Side-chain swaps in a nanobody designed against a DUF2622 protein

Target, a DUF2622 domain-containing protein from Burkholderiaceae: MESFLVRVELHGAADDDYEALHVQMAVFGFWRTITDTKGVTYELPPATYWGQSQYGTSRVVDFAHAACSIVGRRASIVASLTADTWFNGLKRV

Starting nanobody: QVQLVESGGGLVQPGGSLRLSCAASGFTFSSFLMNWYRQVPGQGLEWVTSIFPDGFPNYADSVKGRFTVSRDNPKSTVSLQMNSLKPEDTGVYYCMAVRLDPRGEKHWGQGTQVTVSS

The two are predicted to dock like this:
């Protein structure tokens, strides 16, 4: 199990499209939140997702692409395998 | 003339097995993500599984280890092997195709009833 950060930009999208994307990404195991080592959960920046997968970054992009296709929008997608993740300025949820 | 036709539904006892099939026509099957959804009584549509053009599957947690999705691109079919069925698996199962492209063309089948009851 490896951790991944995924950023998605839907092209020509409204807020409803991003809500649908968040639902489908969560179905694939990618969440709008990140939890620190003390168990505190924070909201990620817009259209940024955190998740774990046993598959490589190319397959993680395939999952995000499928989610975007289900929403019905063209998208720009980046996924990175993470070794260490730090953040600042995130809203606590 | 796009068609998705599901078959293989029926009545089965808890712990039993069923194999659903979805026959596709009227589009380039190998370019589509194929999906199974189910309508459970009293709930909305629930995603069950997806299978990519290269045969890579993805499953809902509730069915992992019990259901196996497969596709035969030359025959334009997708199948769902359902083992260890539970009453909560009862519902209408729909095949759905979505094209993996900028605009995501979608097609739905008419559904096949699966009933798990003693």
């Amino acid at each position: 199990m490896e951790s991944f950060l995924v950023r998605v930009e839907l092209h020509g999208a409204a807020d409803d499209d991003y809500e649908a994307l968040h639902v489908q990404m969560a179905v694939f195991g990618f969440w709008r939140t990140i939890t620190d080592t003390k168990g505190v959960t924070y909201e990620l920046p817009p259209a940024t997702y955190w998740g774990q997968s046993q598959y490589g970054t190319s397959r993680v992009v395939d999952f995000a692409h499928a989610a975007c296709s289900i929403v019905g929008r063209r998208a720009s997608i980046v996924a990175s395998l993470t070794a260490d993740t730090w953040f600042n300025g995130l809203k606590r949820v | 003339q796009v068609q998705l036709v599901e078959s293989g539904g029926g009545l089965v006892q808890p712990g039993g097995s069923l194999r659903l099939s979805c026959a596709a026509s009227g589009f380039t099957f190998s370019s589509f993500l194929m999906n199974w959804y189910r309508q459970v009584p009293g709930q909305g549509l629930e995603w069950v599984t997806s299978i990519f053009p290269d045969g890579f599957p993805n499953y809902a947690d509730s069915v992992k280890g019990r259901f196996t999705v497969s596709r035969d691109n030359p025959k334009s079919t997708v199948s769902l092997q359902m083992n260890s069925l539970k009453p909560e698996d009862t519902g209408v199962y729909y095949c759905m195709a979505v094209r993996l492209d900028p605009r995501g063309e979608k097609h739905w089948g008419q559904g096949t009833q699966v009933t798990v009851s003693s």

The site on the target is mostly helical. It includes a nonpolar surface formed by Val27, Phe28, Phe63, Ala66 and Ile70, along with Arg59, Asp62, His65 and Ser69, and the loop residues Tyr55, Gly72, Arg73 and Arg74. The nanobody meets it with CDR2, CDR3 and framework Trp47, which rests on the target's Val27 and Phe28. Numbering is sequential along each chain rather than by an antibody scheme.

All structures and effects on binding are computed, not measured. Each candidate carries swaps in the nanobody and is compared with the parent, the best design up to that point.

The first candidate, D54A, replaces a CDR2 aspartate that forms a salt bridge with the target's Arg59. Predicted binding is weaker. Ala54 makes no lasting contact, so the lost charge pair is the likely cause.

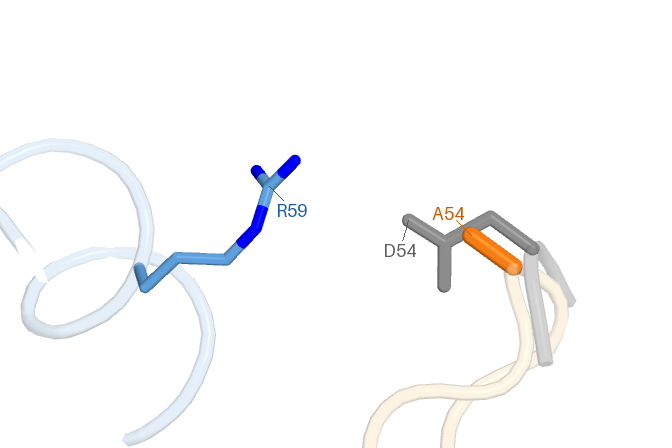
D54A beside target Arg59, with the old side chain in gray, the new one in orange and the target in blue. These views use one predicted model apiece and draw its polar contacts as dashes; a bond that most other predictions lack is treated as absent in the text.

The next candidate pairs N58L in CDR2 with L100Q in CDR3. Asn58 lies against target Phe28, and Leu100 against target Ala66. Predicted binding is essentially unchanged. Leu58 reaches both Phe28 and Phe63, while Gln100 gives up Ala66 and makes a backbone hydrogen bond to target His65. A gain and a loss may cancel, but the two cannot be separated here.

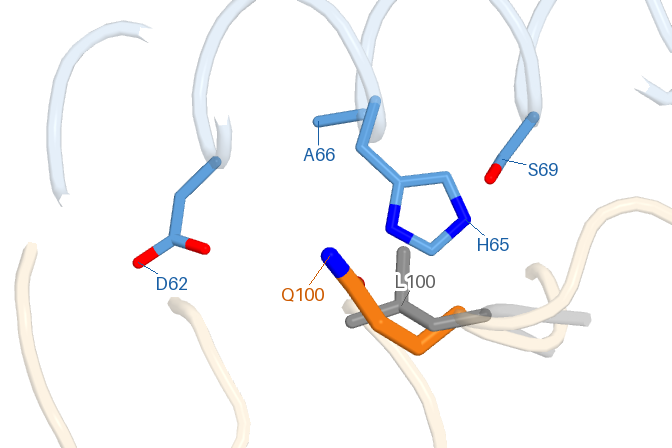
L100Q with target Asp62, His65, Ala66 and Ser69.

P102T and G104K alter CDR3, where Pro102 rests on target Arg74 and Gly104 grazes target Ser69. This candidate is expected to be a much weaker binder. It yields no reliable bound structure, so neither its contacts nor the responsible swap can be identified.

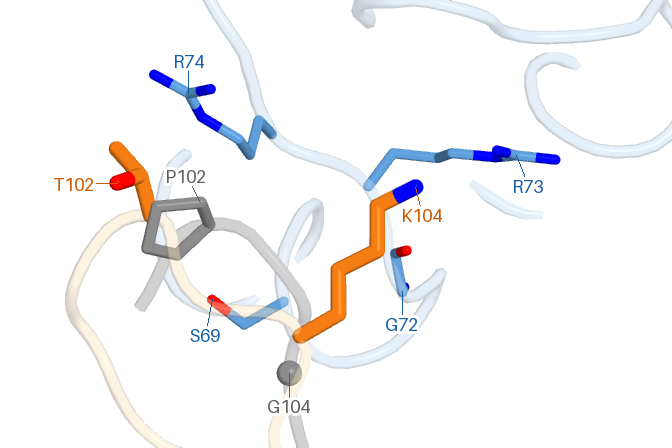
G104K and P102T with target Ser69, Gly72, Arg73 and Arg74.

P102I and G104E replace the same two residues, next to target Arg74 and Ser69. The predicted effect is neutral. Neither new side chain holds a contact, although the nanobody's Leu100 gains a backbone hydrogen bond to target His65. Proline and glycine thus appear dispensable, and the previous pair may have suffered from bringing a lysine near the target's arginines.

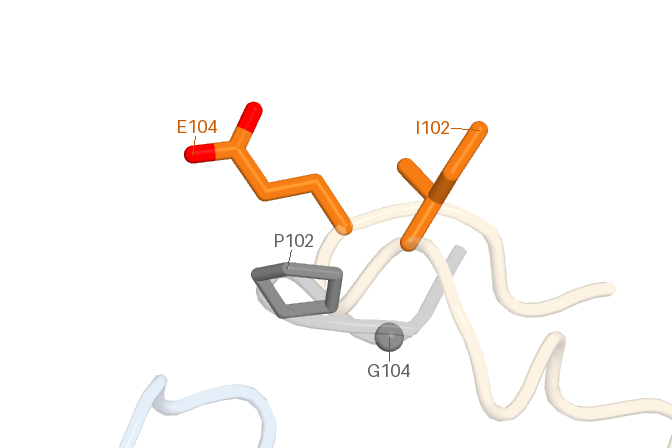
P102I and G104E, with the old binder laid onto the new pose and no target residue close enough to draw.

R103G removes a CDR3 arginine that only brushes target Gly72. The swap is expected to help, and this candidate becomes the parent. Gly103 lightly touches Gly72 and Arg74, and Leu100 again bonds to His65. Since that bond also appeared in a neutral candidate, a likelier explanation is reduced repulsion from the target's Arg73 and Arg74.

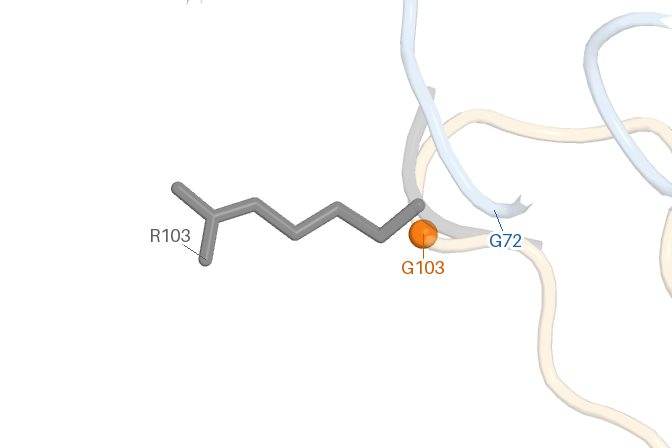
R103G beside target Gly72.

P102A shortens the CDR3 residue resting on target Arg74. Predicted binding stays about the same, and the parent is retained. Ala102 keeps that contact and the nanobody's Lys106 settles against target Ile70, so the proline ring seems to add little.

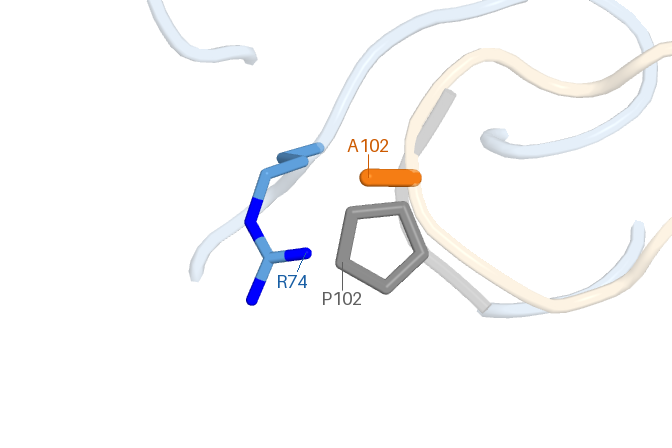
P102A beside target Arg74.

F32Y changes a CDR1 residue with no stable target contact, and the accompanying V98A trims a CDR3 valine lying on target Ser69 and Ile70. Together they make no appreciable difference to predicted binding. Tyr32 stays out of contact and Ala98 keeps only Ser69. The nanobody's Met96 and Lys106 now lie against Ile70, perhaps compensating for the smaller side chain.

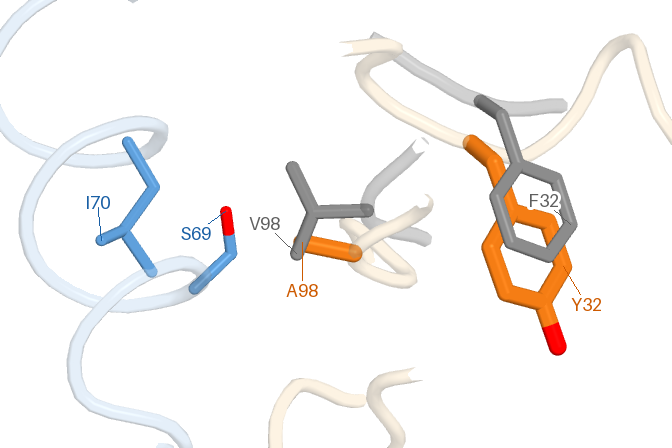
V98A and F32Y with target Ser69 and Ile70.

Another candidate combines F56H with P102V. Phe56 in CDR2 sits against target Tyr55, Arg59 and Phe63, and Pro102 against Arg74. The predicted effect is negative. His56 hydrogen-bonds to Tyr55 and still touches Phe63 but loses Arg59, while Val102 keeps Arg74. Given the earlier tolerance at position 102, the smaller, more polar ring at 56 is the main suspect, though it is not tested alone.

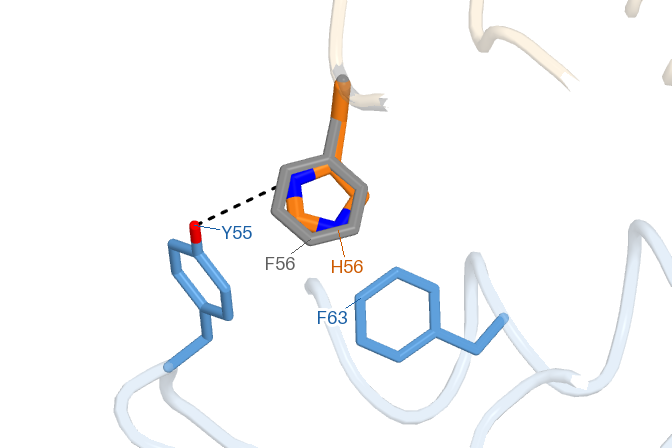
F56H with target Tyr55 and Phe63, the old binder laid onto the new pose.

N58L returns, this time with E105T in CDR3. In this parent, Asn58 touches target Phe63 and Glu105 has no persistent contact. The candidate is expected to be a stronger binder, and both swaps are carried forward. Leu58 spans target Phe28 and Phe63, Thr105 makes no steady contact, and Lys106 lies against Ile70. Leucine plausibly suits the two aromatic rings better than a polar amide does, but the gain belongs to the pair.

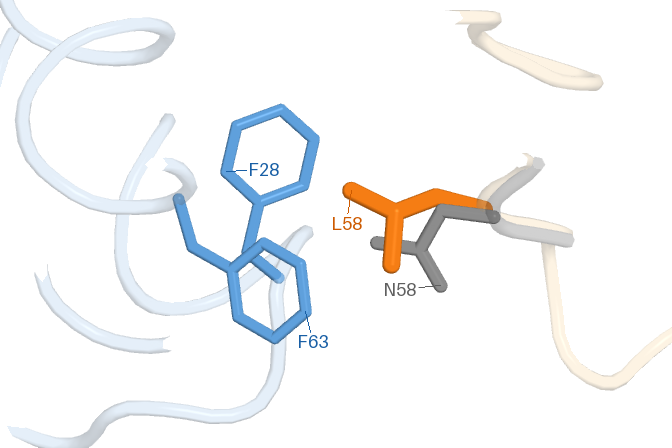
N58L with target Phe28 and Phe63.

F56S removes the CDR2 ring that contacts target Tyr55, Arg59 and Phe63. Predicted binding is far weaker. Ser56 retains only Tyr55, and the nanobody's Phe52 trades its contact with Ala66 for one with Arg59. Serine probably leaves too much of this surface uncovered, disturbing the neighboring packing as well.

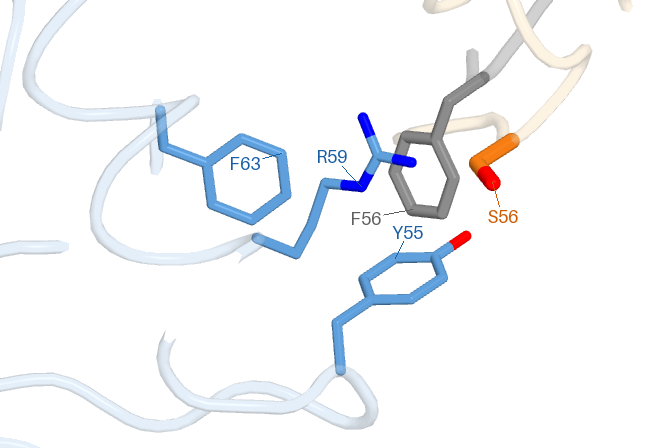
F56S with target Tyr55, Arg59 and Phe63.

F52W enlarges the CDR2 ring lying on target Asp62, Phe63 and Ala66. Its predicted effect is positive, making this the new parent. Trp52 keeps Phe63 and Ala66 but leaves Asp62, and Lys106 no longer packs against Ile70. The broader ring may cover the nonpolar helix face better, although no new contact accounts for the gain.

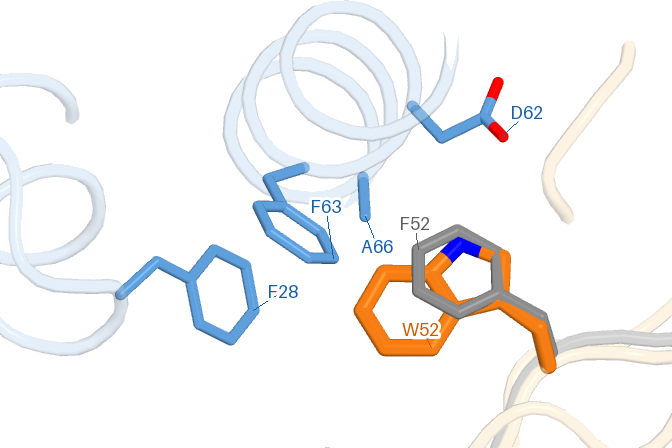
F52W with target Phe28, Asp62, Phe63 and Ala66.

L33F and V98S come next. Leu33 in CDR1 skims target Ala66 and Ile70, while Val98 sits firmly on Ser69 and Ile70. The pair is expected to hurt considerably. Phe33 presses on all three target residues, and Ser98 retains only a light touch on its two. The ring may crowd the interface, or serine may be too polar beside Ile70; either swap could be responsible.

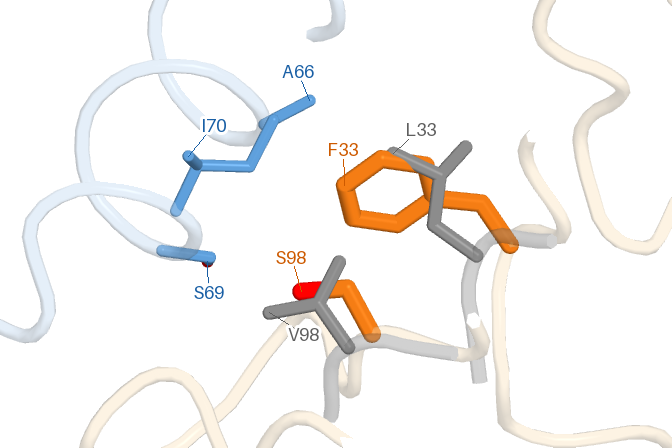
L33F and V98S with target Ala66, Ser69 and Ile70.

F56W puts a larger ring in place of the phenylalanine against target Tyr55, Arg59 and Phe63. This candidate is expected to be a weaker binder. Trp56 touches the same three residues, so the contacts do not explain the loss. Taken with histidine and serine, the result suggests a space suited to phenylalanine's size and nonpolar character.

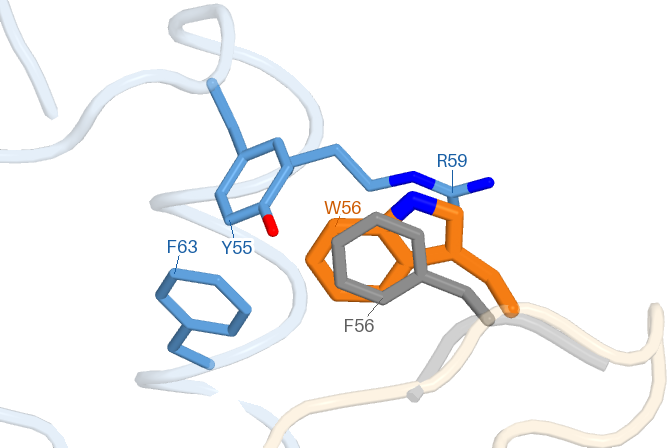
F56W with target Tyr55, Arg59 and Phe63.

L100K replaces the CDR3 leucine that rests on target Ala66 and makes a backbone hydrogen bond to His65. Predicted binding is much weaker. Lys100 has backbone hydrogen bonds to His65 and Ser69 and lies along His65, but loses Ala66. Glutamine also lost Ala66 in a neutral pair, so the added penalty may come from placing a positive charge in the interface.

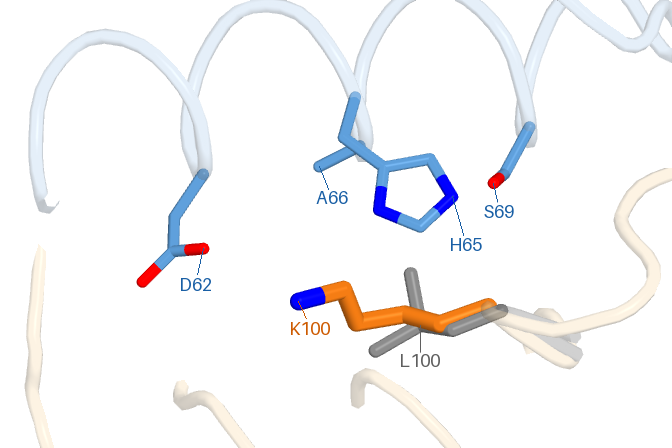
L100K with target Asp62, His65, Ala66 and Ser69.

R99H changes a CDR3 arginine that only grazes target Ser69. The swap is expected neither to help nor to hurt. His99 makes the same faint contact, consistent with a peripheral side chain.

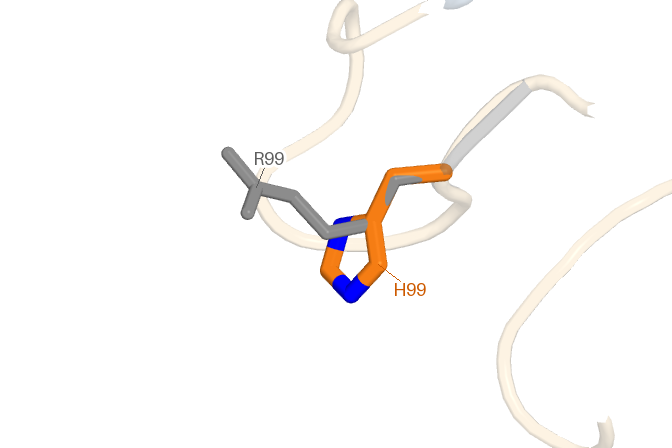
R99H, with no target residue close enough to draw.

L58F introduces a ring where the CDR2 leucine spans target Phe28 and Phe63. Predicted binding holds level, so leucine stays. Phe58 keeps both contacts and adds target Tyr55, suggesting that leucine already supplies the useful nonpolar coverage.

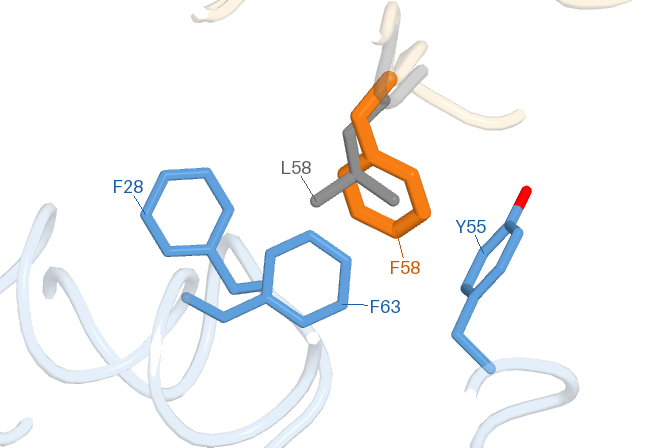
L58F with target Phe28, Tyr55 and Phe63.

R99N and P102D change two CDR3 residues: Arg99 brushes target Ser69, and Pro102 has no lasting contact in this parent. Predicted binding is stronger, and the candidate becomes the parent. Asn99 still brushes Ser69, and Asp102 lightly touches target Arg74. The nanobody's Asp101 gains a backbone hydrogen bond to Arg74, and Gly103 bonds backbone to backbone with Arg73. A more negative CDR3 may settle more closely against these arginines, though no new salt bridge appears and neither swap is isolated.

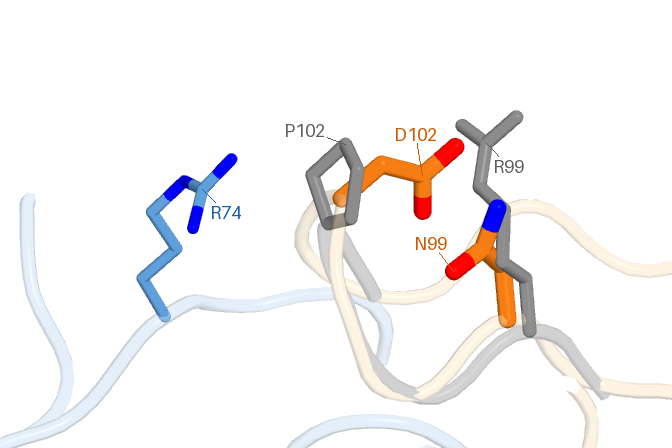
R99N and P102D with target Arg74.

S50D alters a CDR2 serine at the edge of target Phe28. It is expected to hurt. Asp50 makes similarly slight contact, but framework Trp47 loses its packing on Phe28. A charged group is probably unwelcome beside this aromatic cluster.

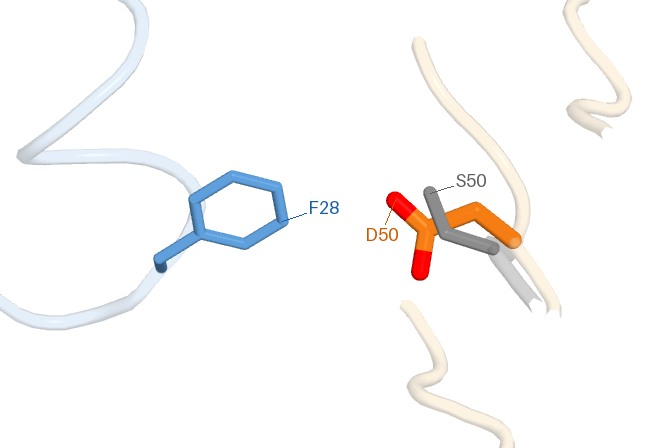
S50D beside target Phe28.

G103Q adds a side chain to the CDR3 glycine whose backbone bonds to that of target Arg73. The predicted effect is negligible, and the parent stands. Gln103 preserves that bond, although Asp101 loses its bond to Arg74. Tolerance of glutamine suggests that the earlier gain here came from removing arginine rather than from glycine's flexibility.

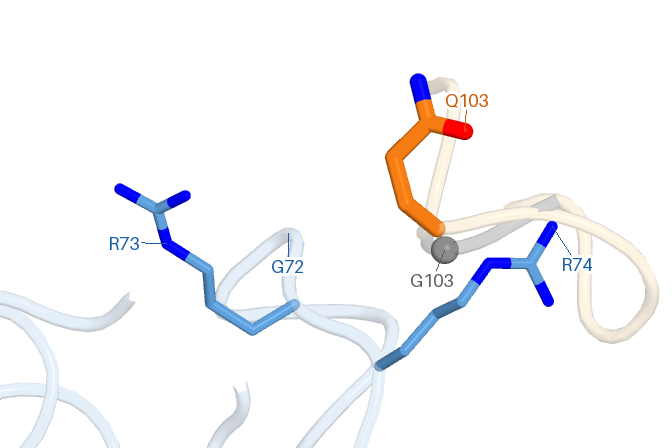
G103Q with target Gly72, Arg73 and Arg74.

The best design overall carries F52W, N58L, R99N, P102D, R103G and E105T. It is expected to be a far stronger binder than the starting nanobody, and its interface is modelled with confidence.

Final nanobody: QVQLVESGGGLVQPGGSLRLSCAASGFTFSSFLMNWYRQVPGQGLEWVTSIWPDGFPLYADSVKGRFTVSRDNPKSTVSLQMNSLKPEDTGVYYCMAVNLDDGGTKHWGQGTQVTVSS

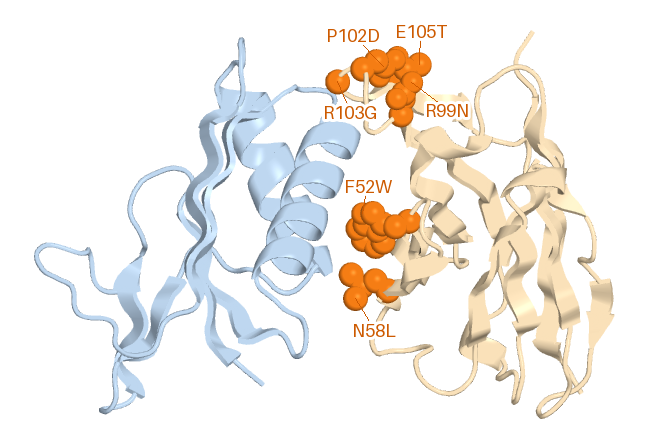
The final complex, with the target in pale blue, the nanobody in pale orange and side chains that differ from the start as orange spheres.

The predictions favor a nonpolar core covering the target's Val27, Phe28, Phe63 and Ala66. The nanobody supplies it through Trp47, tryptophan at 52, phenylalanine at 56, and leucine or phenylalanine at 58. Position 56 appears especially selective, with both smaller and larger replacements disfavored. At the edge of this core, Asp54 is preferred for its salt bridge to target Arg59.

In CDR3, the favored arrangement puts a small nonpolar residue at 98 against target Ser69 and Ile70, and leucine at 100 against Ala66. Hydrogen bonds involving backbone atoms link nanobody positions 100, 101, 103 and 106 to target His65, Arg74, Arg73 and Ile70, respectively. Positions 102 to 104 accept varied side chains, with neutral or acidic ones favored near the target's arginines. The predictions argue against arginine at 103, lysine at 100, aspartate at 50, and the pairs L33F with V98S and P102T with G104K.